Substitutions in a nanobody against an MbtH domain protein

The surface this nanobody covers, on an MbtH domain protein from Actinomycetes, is a group of beta strands bordered by a helix and several loops. Everything said here about structures and binding is predicted by computation, and none of it comes from an assay.

Target sequence: MSDLVVRLSDTDHPVEVGGPNPTPGEFRRRLTELEYVFIRFPDTVGGTELGVSVDSTSTDLSGADFGSSSGVVHVEGTLTLDFEDVRCVADIDLATLRGRGRLVVVAGSRPVA

Starting nanobody sequence: QVQLVESGGGSVQAGGSLRLSCAASGKFSNFHSVGWFRQAPGKEREGVAALYPKPGITYYADSVKGRFTVSLDNAKNTVYLQMNSLKPEDTALYYCAASRDGLVASLKPDYYDYWGQGTQVTVSA

Structure prediction before any mutation:
Amino acid sequence: MSDLVVRLSDTDHPVEVGGPNPTPGEFRRRLTELEYVFIRFPDTVGGTELGVSVDSTSTDLSGADFGSSSGVVHVEGTLTLDFEDVRCVADIDLATLRGRGRLVVVAGSRPVA
Amino acid sequence: QVQLVESGGGSVQAGGSLRLSCAASGKFSNFHSVGWFRQAPGKEREGVAALYPKPGITYYADSVKGRFTVSLDNAKNTVYLQMNSLKPEDTALYYCAASRDGLVASLKPDYYDYWGQGTQVTVSA
């Protein structure tokens, strides 16, 4: 398991919405229409930005008002990082496009996956 | 093992256009990112454009915004770089590259795992 995967899965980290033009509207479009978001972990050297395929069944938008850009979105999704299948779990404040999140390693869970 | 092969390079006068193609042995839709890079003599390799096939999102270097367009044709499994309004400073060896990892590679060559051999573009004044 890579040092990066271990570091990002050991505890919660500050996160921010990434990708080009990171506005609340673009985040909504990526989250709901494309089902693909960029989540950045700024507390690694140089920062770590991840492309996350959204899991719509585990993602919860009920705490957010996109019209007023307020509230918190719970985002869950999947990616491969350094050959490890991981989930990314994050709570994002729409007013700031920042929040907290981490990775969850899907180790020893082949039948579960 | 992914093999990438670029084509479409050549010589053109300033103001002209070229379209580069990148073919792959695997489906581009399975890659996290696909990028175009270039290296001029005596310079470091630099990112030109990147495409994330799943969402269809693109990135461009400031020096090529508005002139270059990266695209994917899923039916032909080919990534293109359309280069318009070419300038002498666009002269370089152009590479196609791809990454399967979810780390956002954008225009950072170190984050790309697979590379083509390159195709030469020469733009004369």

Residues are numbered sequentially along each chain, not by an antibody scheme. At the start, the binder's H32 in CDR1 hydrogen bonds to the target's Y36, while CDR2 lies against the target's G19, P20, R30, L34, Y36 and F38. CDR3 meets the target's F38, E49 to G51 and T80 to D82. Every substitution is in the binder, and each mutant is made from, and compared with, the best design so far.

The model suggests that K to Y at position 54, Y to W at position 59 and G to L at position 102 together leave affinity far lower than before. Originally, K54 rests on the target's Y36, Y59 rests on its G19 and P20, and the backbone of G102 hydrogen bonds to those of its G51 and T80. The mutant has no reliable pose, and the loss cannot be assigned to any one substitution. The starting design stays.

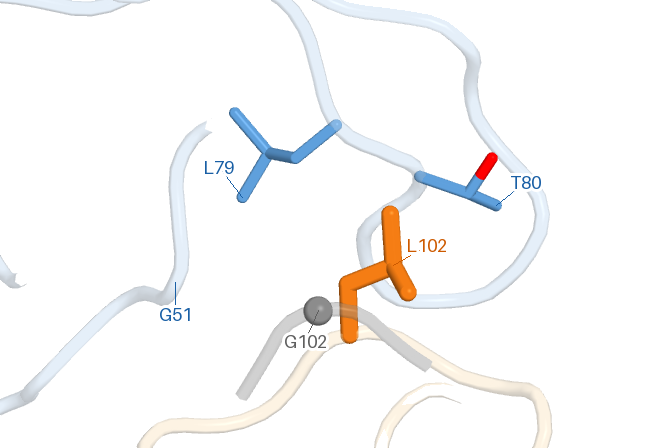
G to L at position 102, laid onto the earlier pose near the target's G51, L79 and T80, with the old side chain gray, the new one orange and target residues blue. Each close-up shows one of several predicted models, with close polar atoms joined by dashes; the description keeps to bonds found in a majority of the models.

With V to I at position 104, in CDR3, predicted recognition of the target is better. Isoleucine keeps valine's packing against the target's F38, E49 and L50 and its backbone hydrogen bond to E49, and also reaches G51. The extra carbon probably fills this largely hydrophobic patch more completely. CDR2 adjusts too: P55 gains the target's F38, Y52 loses it, and I57 loses the target's R30 and L34. This becomes the best design so far.

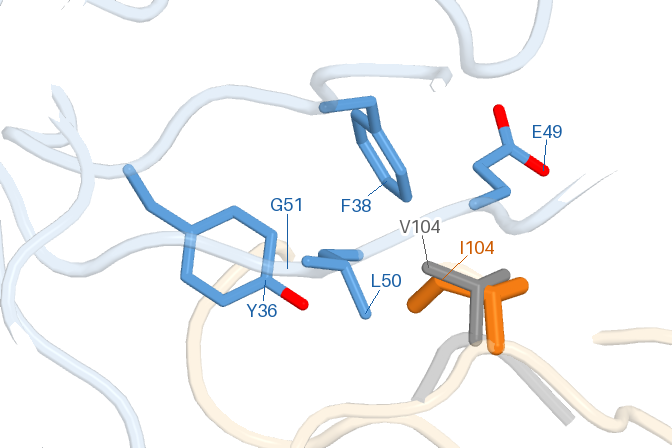
V to I at position 104, beside the target's Y36, F38, E49, L50 and G51.

As for I to V at position 57, in CDR2, the mutant is predicted to bind more tightly. Both residues sit against the target's P20 and F38, so the contacts do not explain the gain, though the shorter side chain may fit more easily. V57 is carried forward.

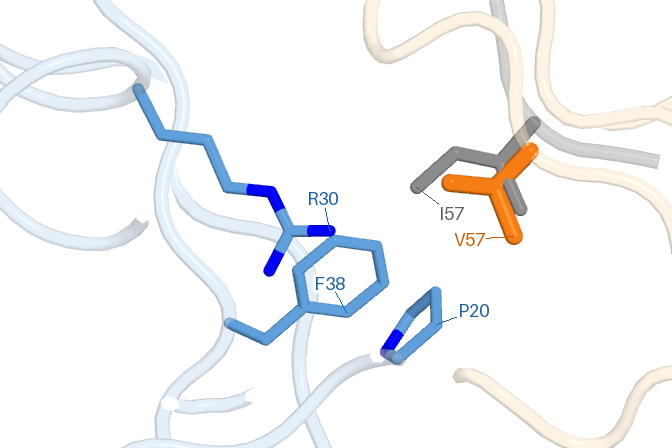
I to V at position 57, beside the target's P20, R30 and F38.

Consider P to F at position 55, G to Q at position 102 and D to W at position 113, which together are expected to worsen binding greatly. Beforehand, P55 lies on the target's Y36 and F38, G102 bonds to the target's backbone, and D113 only grazes its F83. Afterwards, no dependable pose is found. Each substitution adds bulk, but their effects cannot be separated, and none is kept.

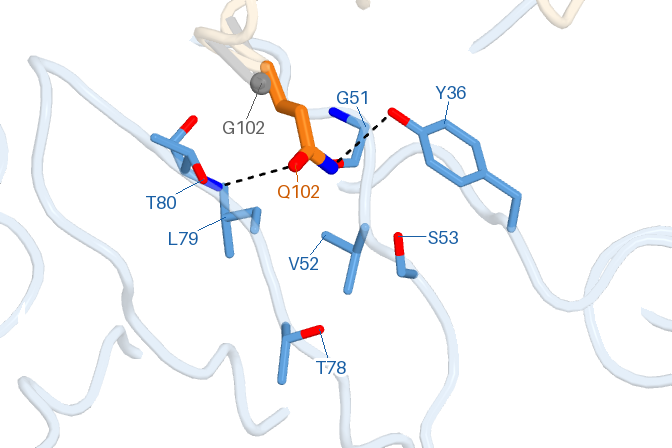
G to Q at position 102, near the target's Y36, G51 to S53 and T78 to T80.

Predicted affinity for the mutant with V to Y at position 57 goes down sharply. Tyrosine hydrogen bonds to the target's E26, R29 and R30 and lies against its L34 and F38. However, valine's contact with the target's P20 disappears, and the binder's P55 loses F38. The large ring seems to disturb the fit of CDR2, a reminder that new hydrogen bonds need not improve a design. V57 stays.

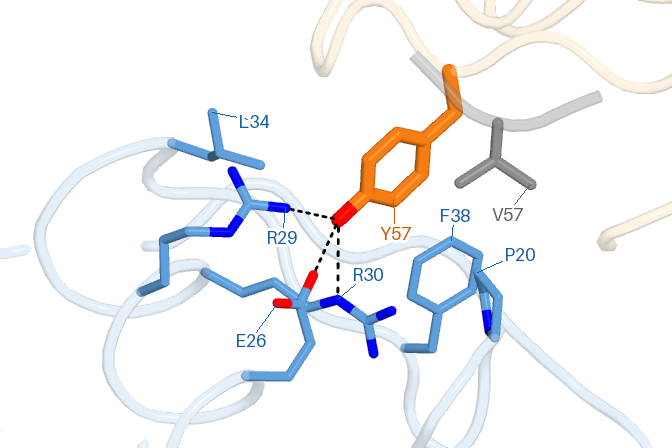
V to Y at position 57, among the target's P20, E26, R29, R30, L34 and F38.

Once G to V at position 102 is made on its own, the modelled interaction is severely undermined. Glycine's backbone bonds to the target's G51 and T80 give way to a complex with no credible pose. Having no side chain, glycine can approach a strand closely and adopt unusual backbone angles. Either ability may be needed here, which would also fit the mutants carrying leucine and glutamine. G102 stays.

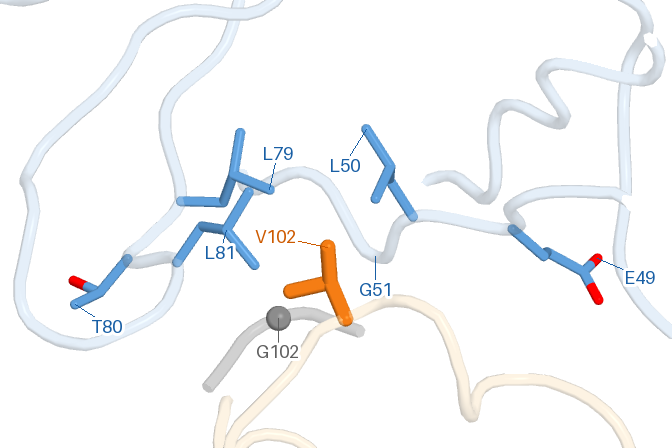
G to V at position 102, near the target's E49 to G51 and L79 to L81.

The model suggests that S to T at position 99 leaves affinity about where it was. Neither residue at this CDR3 position touches the target steadily, which may be why an added methyl group matters little. The binder's D101 loses its packing on the target's L81 at no evident cost. The substitution is not adopted.

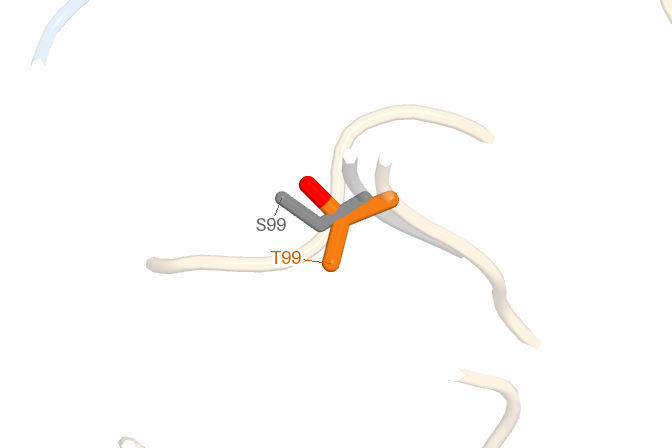
S to T at position 99, with no target residue close enough to draw.

In the mutant with V to I at position 34, S to R at position 106 and D to S at position 113, predicted recognition is better. Position 34, in CDR1, makes no steady contact before or after, and position 113 gives up its faint touch on the target's F83. At position 106, where serine had no lasting partner, arginine forms a salt bridge with the target's E49. Gaining a positive charge and shedding a negative one could suit this acidic surface, but no single substitution can take the credit. All three are carried forward.

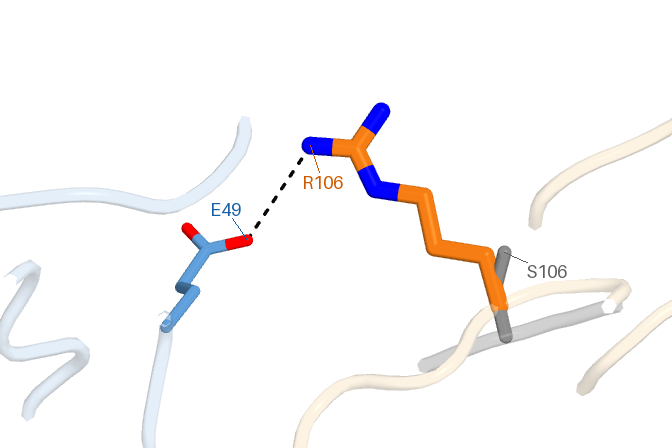
S to R at position 106, beside the target's E49.

Turning to D to E at position 101, the mutant is predicted to bind much like the best design so far. Aspartate leans on the target's L81 and hydrogen bonds to the backbone of its D82. Glutamate keeps these contacts, adding packing on T80 and D82 and a bond to the backbone of F83. Both acids sit near the negative charge of D82, and the added contacts bring no clear gain. D101 stays.

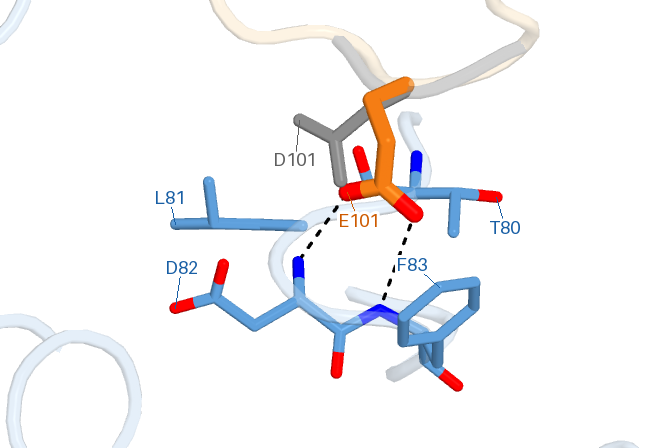
D to E at position 101, beside the target's T80, L81, D82 and F83.

Take V to G at position 57, which is expected to weaken binding greatly. The side chain that rested on the target's P20 and F38 is gone, and the mutant finds no reliable pose. Read alongside isoleucine and tyrosine, this suggests that the site needs some hydrophobic bulk, but only a modest amount. Valine is retained.

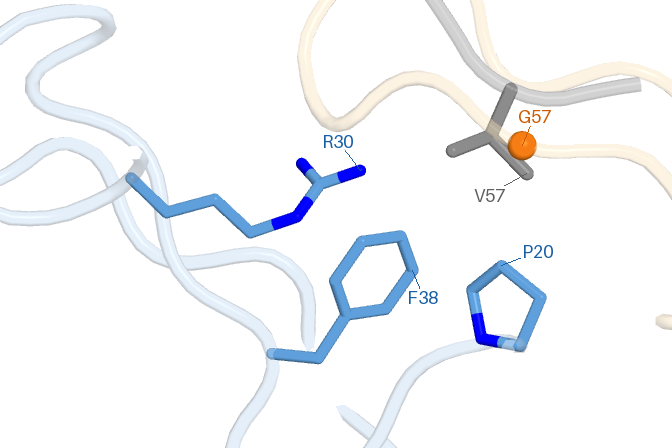
V to G at position 57, near the target's P20, R30 and F38.

Predicted affinity with R to Q at position 106 stays about the same. The salt bridge to the target's E49 dwindles to a passing contact with neutral glutamine. The bridge therefore looks dispensable, perhaps because water competes well for charged groups at the edge of an interface. R106 remains in the design.

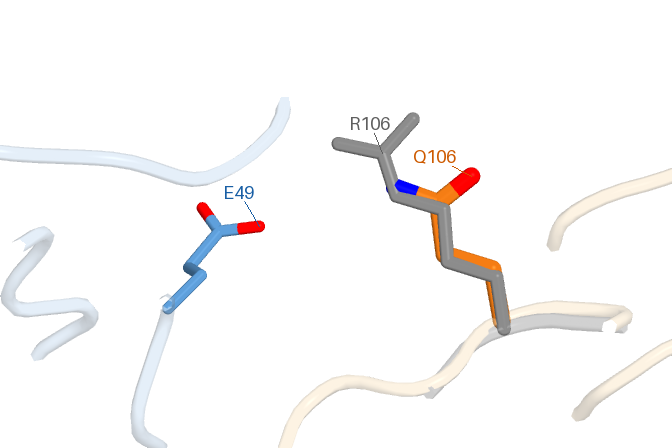
R to Q at position 106, beside the target's E49.

Once Y to M at position 59, R to S at position 100 and I to L at position 104 are made, the modelled interaction is badly weakened. In the best design so far, Y59 brushes the target's G19, P20 and F38, R100 brushes its T80, and I104 is well seated against its F38 and E49 to G51. The mutant has no trustworthy pose. Leucine branches differently from isoleucine and might fit poorly, but the other substitutions could also be responsible. All are dropped.

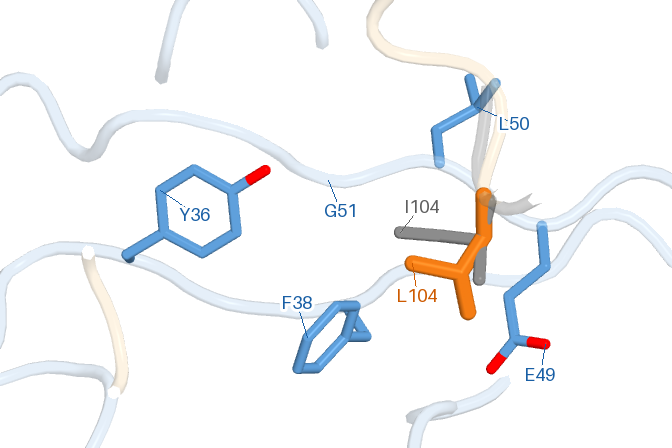
I to L at position 104, near the target's Y36, F38, E49, L50 and G51.

The model suggests that R to K at position 106 leaves affinity essentially unchanged. Lysine keeps the positive charge, yet only skims the target's E49 where arginine formed a salt bridge. As with glutamine, a long, flexible, polar side chain seems to be enough. Arginine stays.

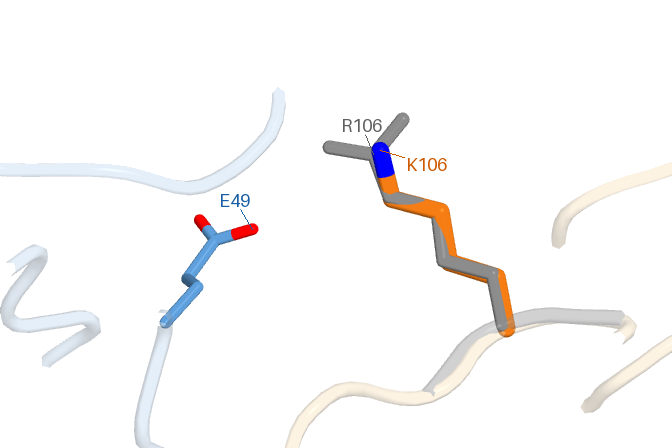
R to K at position 106, beside the target's E49.

With L to I at position 103, predicted recognition is intact. Leucine lightly touches the target's T48, E49, L50 and L81, whereas isoleucine settles against L50 alone. For these similar hydrophobic residues, one firmer contact appears to be worth about as much as the loose ones. L103 is kept.

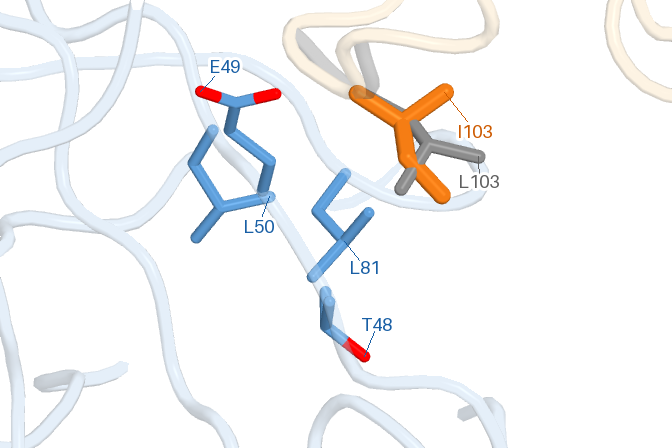
L to I at position 103, beside the target's T48, E49, L50 and L81.

As for R to Y at position 106, the mutant is predicted to bind more loosely. Tyrosine replaces the salt bridge with a hydrogen bond and packing against the same target residue, E49. Lost charge is an unlikely explanation, since glutamine is tolerated. More plausibly, the rigid ring is harder to accommodate than a flexible chain. The substitution is discarded.

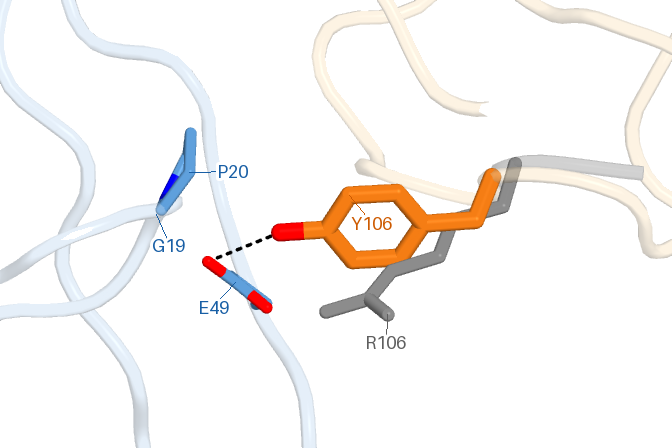
R to Y at position 106, near the target's G19, P20 and E49.

Consider I to N at position 104, which is expected to make binding much worse. Asparagine still lies against the target's F38 and E49, keeps the backbone bond to E49 and adds another hydrogen bond to it. It loses the packing on the target's L50 and G51, however. A polar amide probably pays a price for leaving water to enter this hydrophobic patch, and covers it less well. I104 stays.

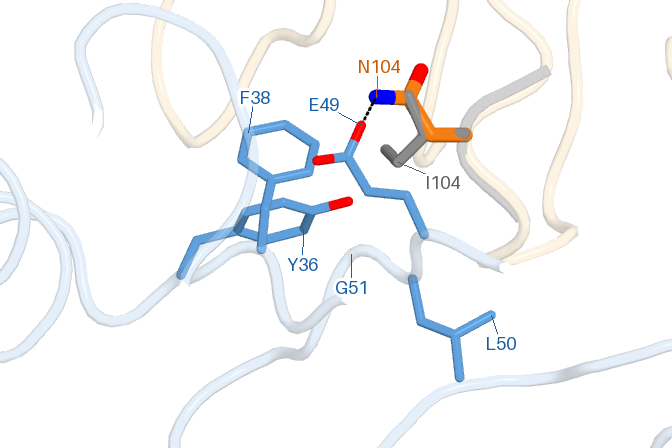
I to N at position 104, beside the target's Y36, F38, E49, L50 and G51.

Predicted affinity for the mutant with D to W at position 101, L to K at position 103 and I to N at position 104 falls steeply. These residues normally meet the target from L81 and D82 across to F38 and the strand at T48 to G51, and with all of them replaced no convincing pose remains. N104 is very damaging alone, so little can be concluded about tryptophan or lysine. None is carried forward.

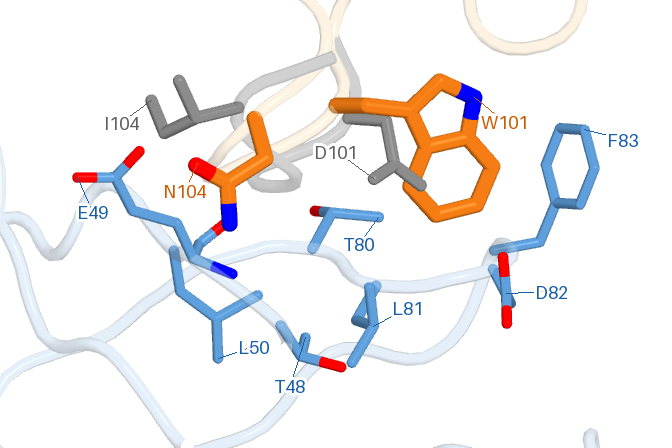
D to W at position 101 and I to N at position 104, laid onto the earlier pose near the target's T48 to L50 and T80 to F83.

Once Y to M at position 59 is made alone, the modelled interaction is weakened. Tyrosine touches the target's G19, P20 and F38 only lightly, and methionine makes no steady contact at all. The ring may shield this edge of the interface or support CDR2. The loss is smaller than when M59 came with S100 and L104, suggesting that at least one of those also did harm. Y59 stays.

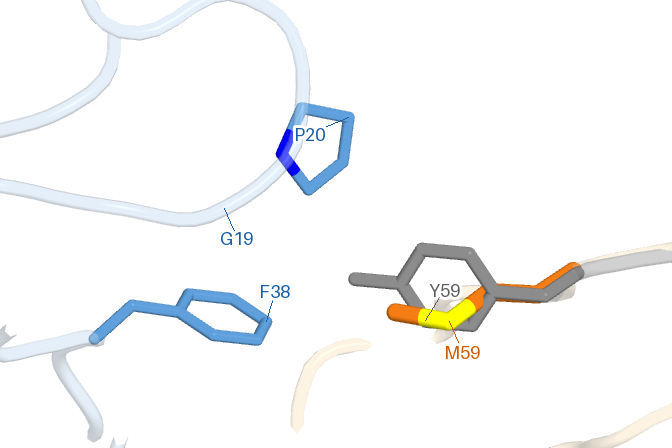
Y to M at position 59, near the target's G19, P20 and F38.

The best design overall carries V to I at position 34, I to V at position 57, V to I at position 104, S to R at position 106 and D to S at position 113. It is predicted to bind far better than the starting design, and its interface is modelled with confidence.

Final nanobody sequence: QVQLVESGGGSVQAGGSLRLSCAASGKFSNFHSIGWFRQAPGKEREGVAALYPKPGVTYYADSVKGRFTVSLDNAKNTVYLQMNSLKPEDTALYYCAASRDGLIARLKPDYYSYWGQGTQVTVSA

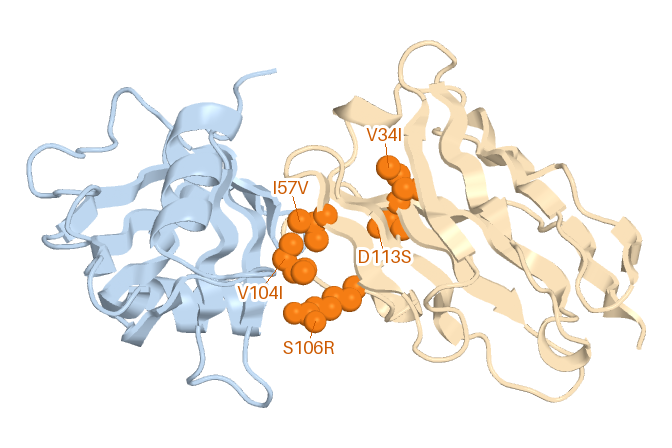
The whole final complex, with the target pale blue, the binder pale orange and side chains that differ from the start as orange spheres.

The predictions favor a binder that fits closely around the target's F38 and pairs with the backbone of the strand from E49 to G51. In CDR3, that means glycine at position 102, bonding to the target's G51 and T80, and a beta-branched hydrophobic residue at position 104, with isoleucine preferred to valine. In CDR2, position 57 does best with valine against the target's P20 and F38, and position 59 prefers tyrosine to methionine. The binder's H32, K54 and P55 cover the target's Y36, although none is tested alone.

There is more freedom elsewhere: either acid serves at position 101, leucine or isoleucine at 103, and arginine, lysine or glutamine at 106. The predictions argue against a side chain at 102, a polar residue at 104, a large ring at 57 or 106, and removing the side chain at 57. On this surface, they favor snug hydrophobic packing over extra hydrogen bonds.